Minibinder variants against the putative sulfur carrier protein AF_0554

The target was AF_0554, a putative sulfur carrier protein. Its site combined a loop with neighbouring helices, where exposed hydrophobic side chains were bordered by polar, often acidic, residues.

Target sequence: MITMSRRAESRQIEANEVLDIRGEVCPFTFIETKLKLEEMKSGEILRVIIDHEPAVRDVPRSVEQEGHEVLSVEKVGEKEWSILIKKK

Starting minibinder, 94 residues: PITPREERRGRRLVSAAFAALSEREQRRLLSNLVEVLREFPTREERRGLWRSLYRALATGDWREFGRHMRVAARRRPRAAAAVVRVFLTAALNQ

This is the structural model for those sequences.
Amino acid sequence: MITMSRRAESRQIEANEVLDIRGEVCPFTFIETKLKLEEMKSGEILRVIIDHEPAVRDVPRSVEQEGHEVLSVEKVGEKEWSILIKKK
Amino acid sequence: PITPREERRGRRLVSAAFAALSEREQRRLLSNLVEVLREFPTREERRGLWRSLYRALATGDWREFGRHMRVAARRRPRAAAAVVRVFLTAALNQ
Repeated sequence: MITMSRRAESRQIEANEVLDIRGEVCPFTFIETKLKLEEMKSGEILRVIIDHEPAVRDVPRSVEQEGHEVLSVEKVGEKEWSILIKKK
Repeated sequence: PITPREERRGRRLVSAAFAALSEREQRRLLSNLVEVLREFPTREERRGLWRSLYRALATGDWREFGRHMRVAARRRPRAAAAVVRVFLTAALNQ
């Protein structure tokens, strides 16, 4: 019997910093993420927690435009997403 | 204090105002917001600013938001004015 392995959830990746911005809307979701990344060192990983659906697309796109690497975007609750970002 | 319904309305109005801007206007607003926020270095201070804007748009009570923006205007008058202009324009177009 062949069983397909499950992919590991991104929640299992340890982040150096966590930013919880549930309750915020665009453009503030990106602004808070940008300010947090500016405090971090190159190569560190930030986990961003959001509940504003438009930010699921806007935050990853905006931080990639600034040269950071988006490692994952995962839905982790009914109206909750987790975004992992590696600081350039 | 702002009610949950008023806060949700304010958030929708901010999101809509931002979405209605052209790409160039969005970039300018973001740049000006980052400048203004140098006067609000903690997340709690920024949350207070956001909530005052939600109240202003949802209820028409601009007193608290105006107070915050006057603080920013002391060192960043052009950025503060530009931010106020965007959201006042959004309010007038409601």

All structures and binding effects described here were predicted by computation, and none was measured. Each step mutated the parent, meaning the best binder up to that point, and only improvements were carried forward.

The first step changed phenylalanine 18 to aspartate and arginine 43 to serine, which was predicted to compromise affinity. In binder helix 1, Asp18 kept target Pro27 but lost Cys26. In helix 3, Ser43 gave up packing against target Leu19 and a hydrogen bond to the Asp20 backbone. Either mutation could have been responsible.

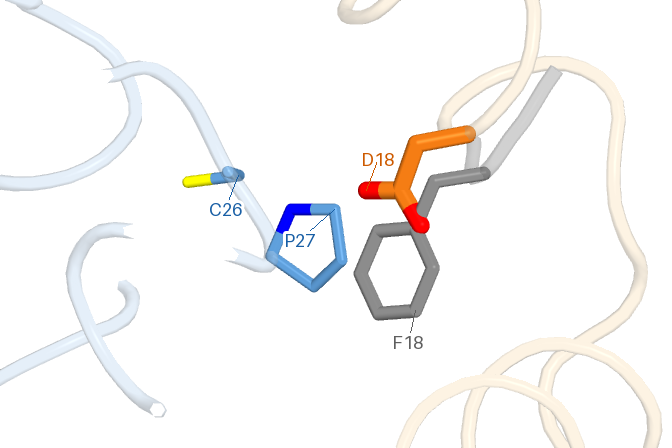
Phenylalanine 18 to aspartate, with the old side chain gray, the new one orange, and target Cys26 and Pro27 blue. In every panel, a dashed line is a polar contact in that particular model; the description keeps to bonds found in a majority of the models.

After arginine 11 to histidine and tyrosine 54 to serine, the modelled interface was plausibly as stable as before. His11 in helix 1 retained target Val25 but lost the hydrogen bond to the Gly23 backbone, while Ser54 no longer reached target Phe28. New salt bridges from binder Arg38 and Arg47 may have compensated.

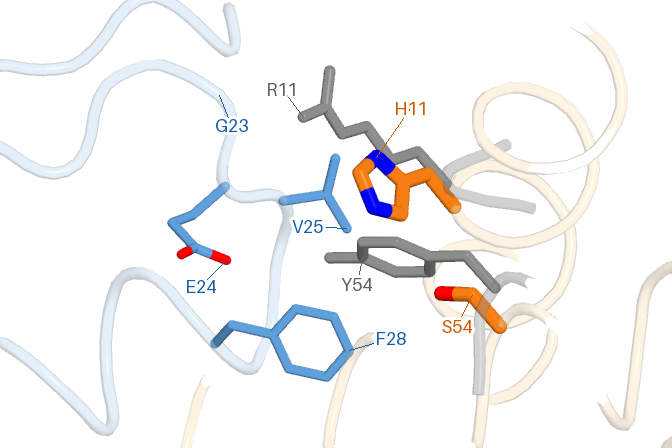
Arginine 11 to histidine and tyrosine 54 to serine, with target Gly23, Glu24, Val25 and Phe28.

The arginine 46 to lysine variant's affinity was estimated to be lower than the parent's. The helix 3 arginine had paired with target Glu32 and lain against Leu35, whereas lysine kept only packing with Glu32. Binder Arg43 took over the salt bridge, so the contacts did not fully explain the decline.

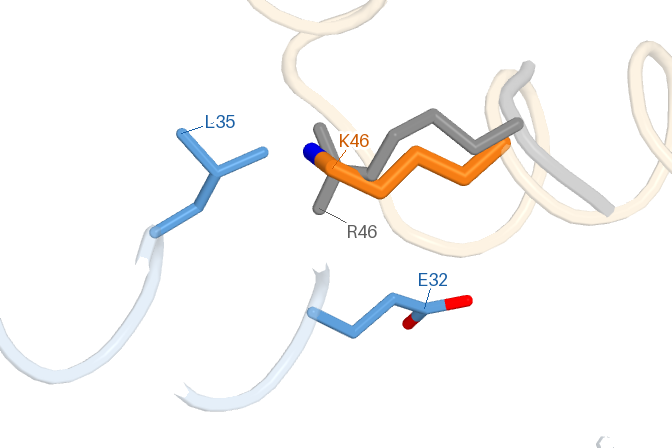
Arginine 46 to lysine, with target Glu32 and Leu35.

Mutating valine 34 to tyrosine was predicted to spare affinity. The larger helix 2 side chain still met target Lys34, reached Leu35 and hydrogen bonded to Glu38, but these additions brought no evident benefit.

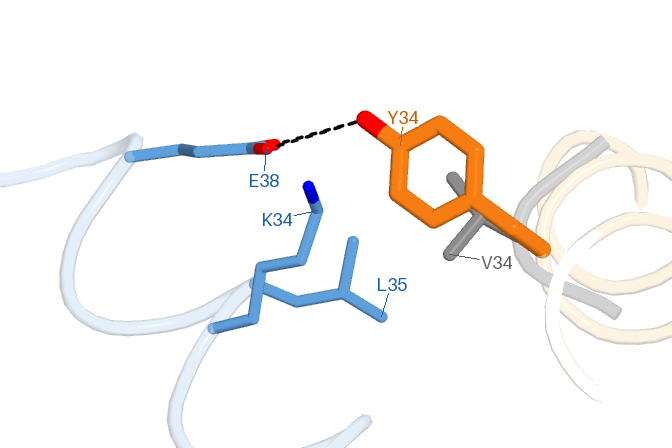
Valine 34 to tyrosine, with target Lys34, Leu35 and Glu38.

With serine 15 to glutamate and tyrosine 54 to glutamine, the computed interface appeared about as stable as the parent's. Glu15 turned a marginal contact with target His52 into a hydrogen bond, while Gln54 only grazed target Phe28. Binder Arg11, Val14 and Phe18 each lost a contact with the target loop, so gains and losses may have cancelled.

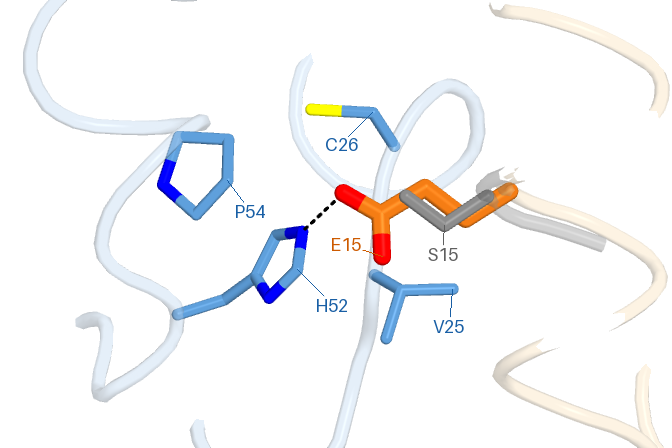
Serine 15 to glutamate, with target Val25, Cys26, His52 and Pro54.

The arginine 11 to lysine variant had a higher estimated affinity and became the parent. Lysine preserved the positive charge, the hydrogen bond to the target Gly23 backbone and the packing against Val25. Binder Arg38 gained a salt bridge with target Glu38, but that pair had also appeared in unimproved variants, leaving the cause uncertain.

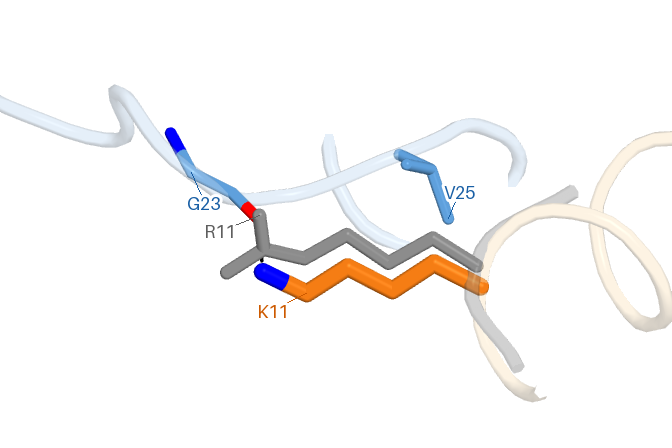
Arginine 11 to lysine, with target Gly23 and Val25.

Mutating lysine 11 to tryptophan was predicted to compromise affinity severely. Tryptophan kept target Val25, reached His52 and exchanged the backbone hydrogen bond at Gly23 for one at Cys26. Binder Phe18 and Leu30 lost their respective contacts with target Cys26 and Pro27, suggesting that the bulky ring disturbed the surrounding fit.

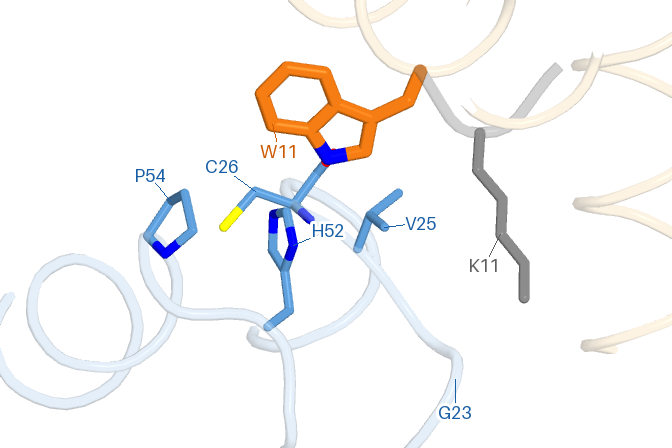
Lysine 11 to tryptophan, with target Gly23, Val25, Cys26 and His52.

After leucine 30 to lysine, the modelled interface was plausibly more stable, and the mutation joined Lys11 in the parent. Like leucine, this helix 2 lysine lay against target Pro27, Phe30 and Ile31, but it added a salt bridge to Asp58 and a hydrogen bond to Ser62. A hydrocarbon stem with a polar tip probably suited this border between hydrophobic and polar surface.

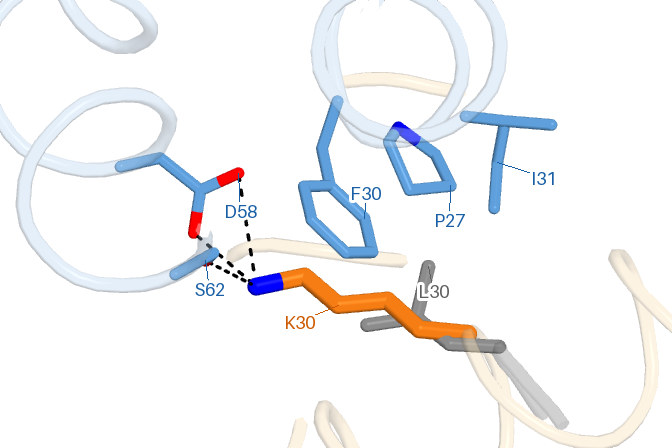
Leucine 30 to lysine, with target Pro27, Phe30, Ile31, Asp58 and Ser62.

The glutamate 23 to histidine variant's affinity was estimated to be close to the parent's. In helix 2, glutamate had only brushed target Arg61 and Gln65, and histidine brushed Arg61 alone, consistent with a peripheral position.

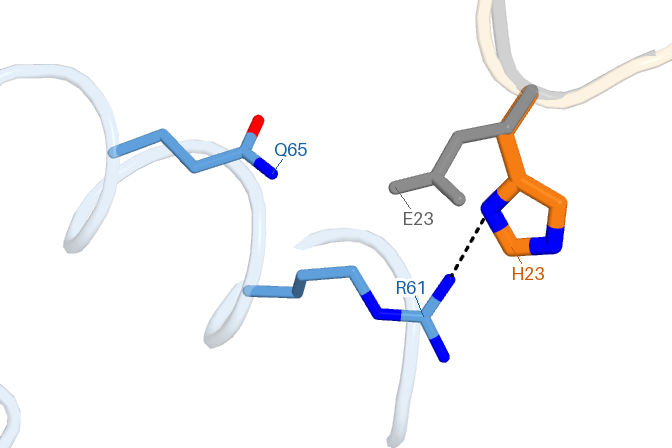
Glutamate 23 to histidine, with target Arg61 and Gln65.

The arginine 43 to tyrosine mutation left predicted affinity intact. A hydrogen bond to the target Asp20 backbone gave way to one with Glu24 and to packing against Glu32, apparently an even exchange.

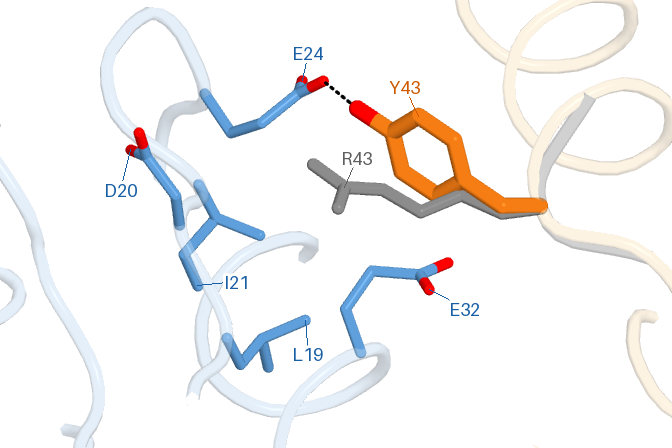
Arginine 43 to tyrosine, with target Asp20, Glu24 and Glu32.

Following arginine 47 to glutamate, the computed interface seemed as stable as before. The helix 3 arginine had made little contact with target Glu24. Glutamate placed a like charge near that residue, but any repulsion was apparently too weak to matter.

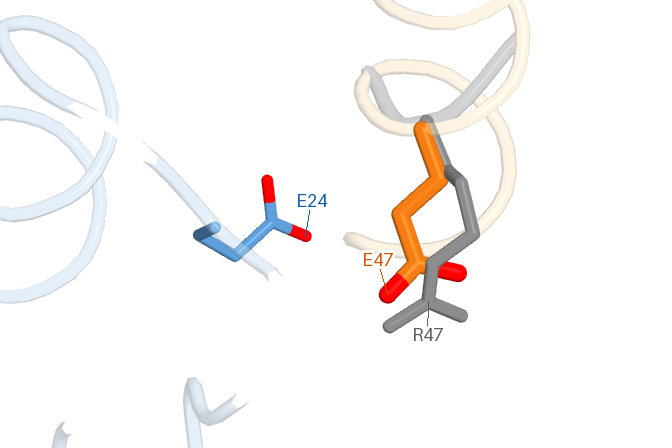
Arginine 47 to glutamate, with target Glu24.

For leucine 53 to phenylalanine, estimated affinity stayed near that of the parent. The aromatic ring in helix 3 made fuller contact with target Phe28 than leucine had, although binder Leu33 lost target Pro27, possibly offsetting the gain.

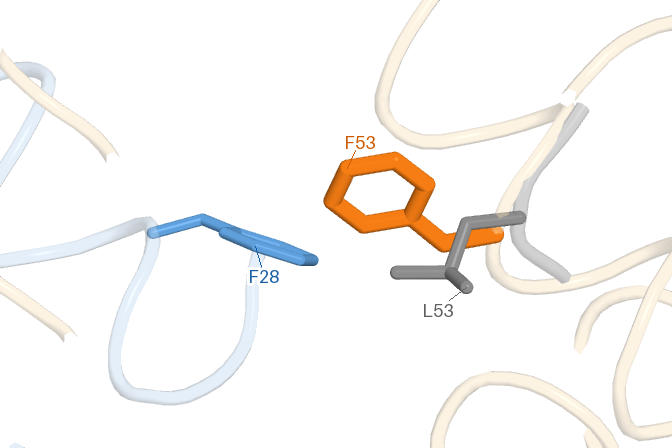
Leucine 53 to phenylalanine, with target Phe28.

Mutating leucine 37 to phenylalanine was expected to preserve affinity. Leucine in helix 2 had scarcely reached target Ile31, whereas phenylalanine rested against both Phe28 and Ile31. Extra contact with this hydrophobic patch was again insufficient to improve the design.

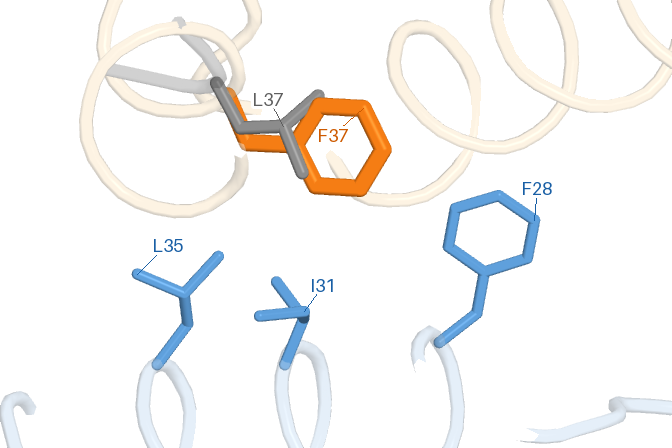
Leucine 37 to phenylalanine, with target Phe28, Ile31 and Leu35.

After valine 14 to tryptophan and tryptophan 50 to asparagine, modelled interface stability was essentially unchanged. Trp14 in helix 1 kept target Phe28 and added Pro27 and a hydrogen bond to the Cys26 backbone. The smaller Asn50 in helix 3 still met target Phe28. Their individual effects could not be separated.

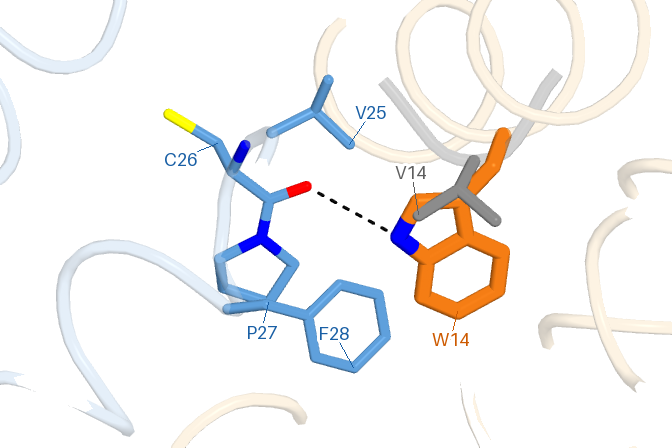
Valine 14 to tryptophan, with target Val25, Cys26, Pro27 and Phe28.

The phenylalanine 18 to asparagine variant was estimated to bind about as well as the parent. Asparagine lost contact with target Asp58 but kept Cys26 and Pro27, which suggested that covering these two residues did not require an aromatic ring.

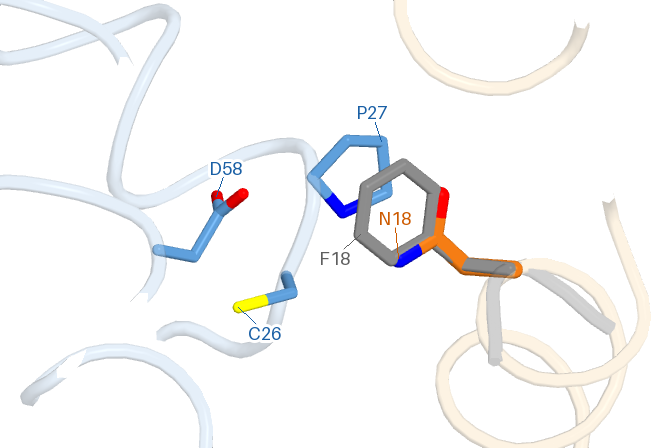
Phenylalanine 18 to asparagine, with target Cys26, Pro27 and Asp58.

Together, isoleucine 2 to leucine and lysine 30 to glutamine were predicted to spare affinity. Binder position 2, in a loop, made no lasting target contact in either form. Gln30 lost target Pro27, Ile31 and Ser62 but kept Phe30 and hydrogen bonded to Asp58, so a neutral polar tip may have substituted for the charge.

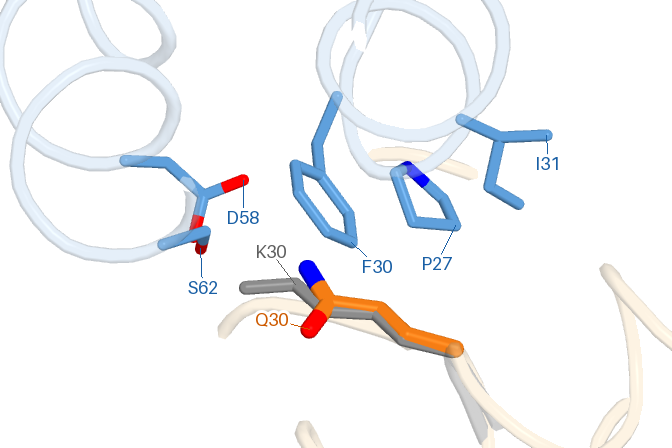
Lysine 30 to glutamine, with target Pro27, Phe30, Ile31, Asp58 and Ser62.

With arginine 46 to alanine, the modelled interface was plausibly as stable as before. Alanine lost the salt bridge to target Glu32 and hardly reached Leu35, which binder Arg43 now contacted. Lysine had been unfavorable here in an earlier parent, and the contacts did not explain why the more drastic truncation was tolerated.

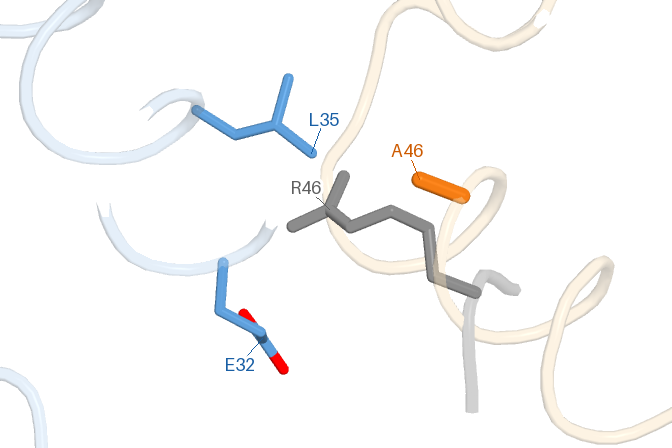
Arginine 46 to alanine, with target Glu32 and Leu35.

The variant combining leucine 37 to alanine and tryptophan 50 to methionine had a higher estimated affinity than the parent and replaced it. Ala37 only skimmed target Ile31 and Leu35, and Met50 kept tryptophan's contact with target Phe28. Binder Arg43 gained salt bridges to target Glu24 and Glu32, while binder Leu53 engaged target Phe28 as Tyr54 withdrew. The smaller side chains may have let helix 3 settle differently, but neither mutation was tested alone.

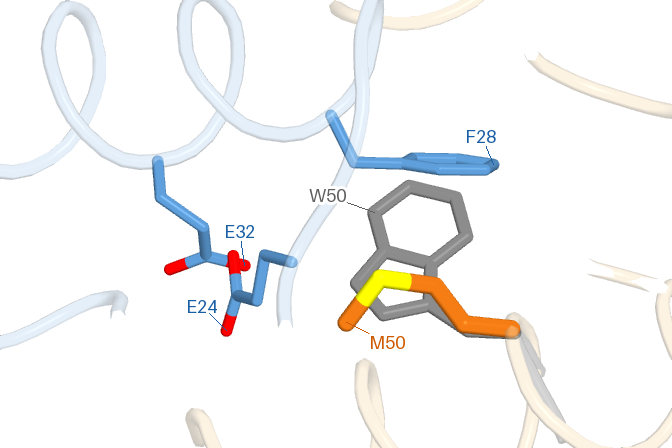
Tryptophan 50 to methionine, with target Glu24, Phe28 and Glu32.

This variant, carrying Lys11, Lys30, Ala37 and Met50, was the best overall. Its interface was modelled with confidence, and its predicted binding ranked far above that of the starting design.

Final sequence: PITPREERRGKRLVSAAFAALSEREQRRLKSNLVEVAREFPTREERRGLMRSLYRALATGDWREFGRHMRVAARRRPRAAAAVVRVFLTAALNQ

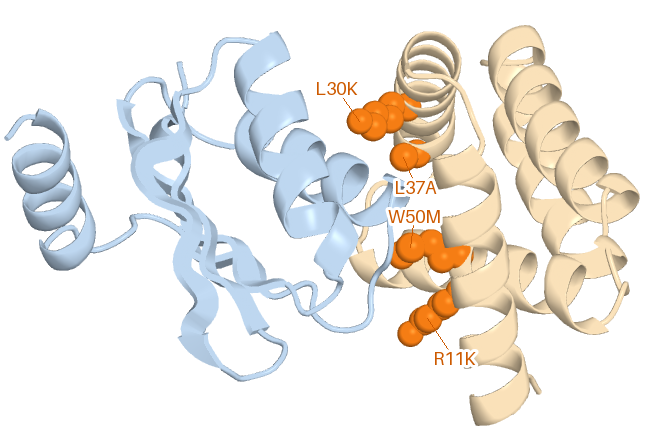
The final complex, with the target pale blue, the binder pale orange and side chains that differ from the start as orange spheres.

Overall, the predictions favored a hydrophobic centre with polar partners around it. Binder Val14, Phe18, Leu33, Met50 and Leu53 covered the target patch from Val25 to Phe28, along with Ile31. Larger rings at binder positions 34, 37 and 53 added no benefit, whereas the smaller pair Ala37 and Met50 did. Position 11 favored lysine against the target's Gly23 and Val25, and position 30 favored a long, polar-tipped side chain spanning target Phe30 and Asp58. Binder Arg38, Arg43 and Arg46 paired with the target's acidic rim, although Tyr43 and Ala46 were each tolerated. The predictions argued most strongly against tryptophan at binder position 11, and also against lysine at 46 and the combination of Asp18 with Ser43.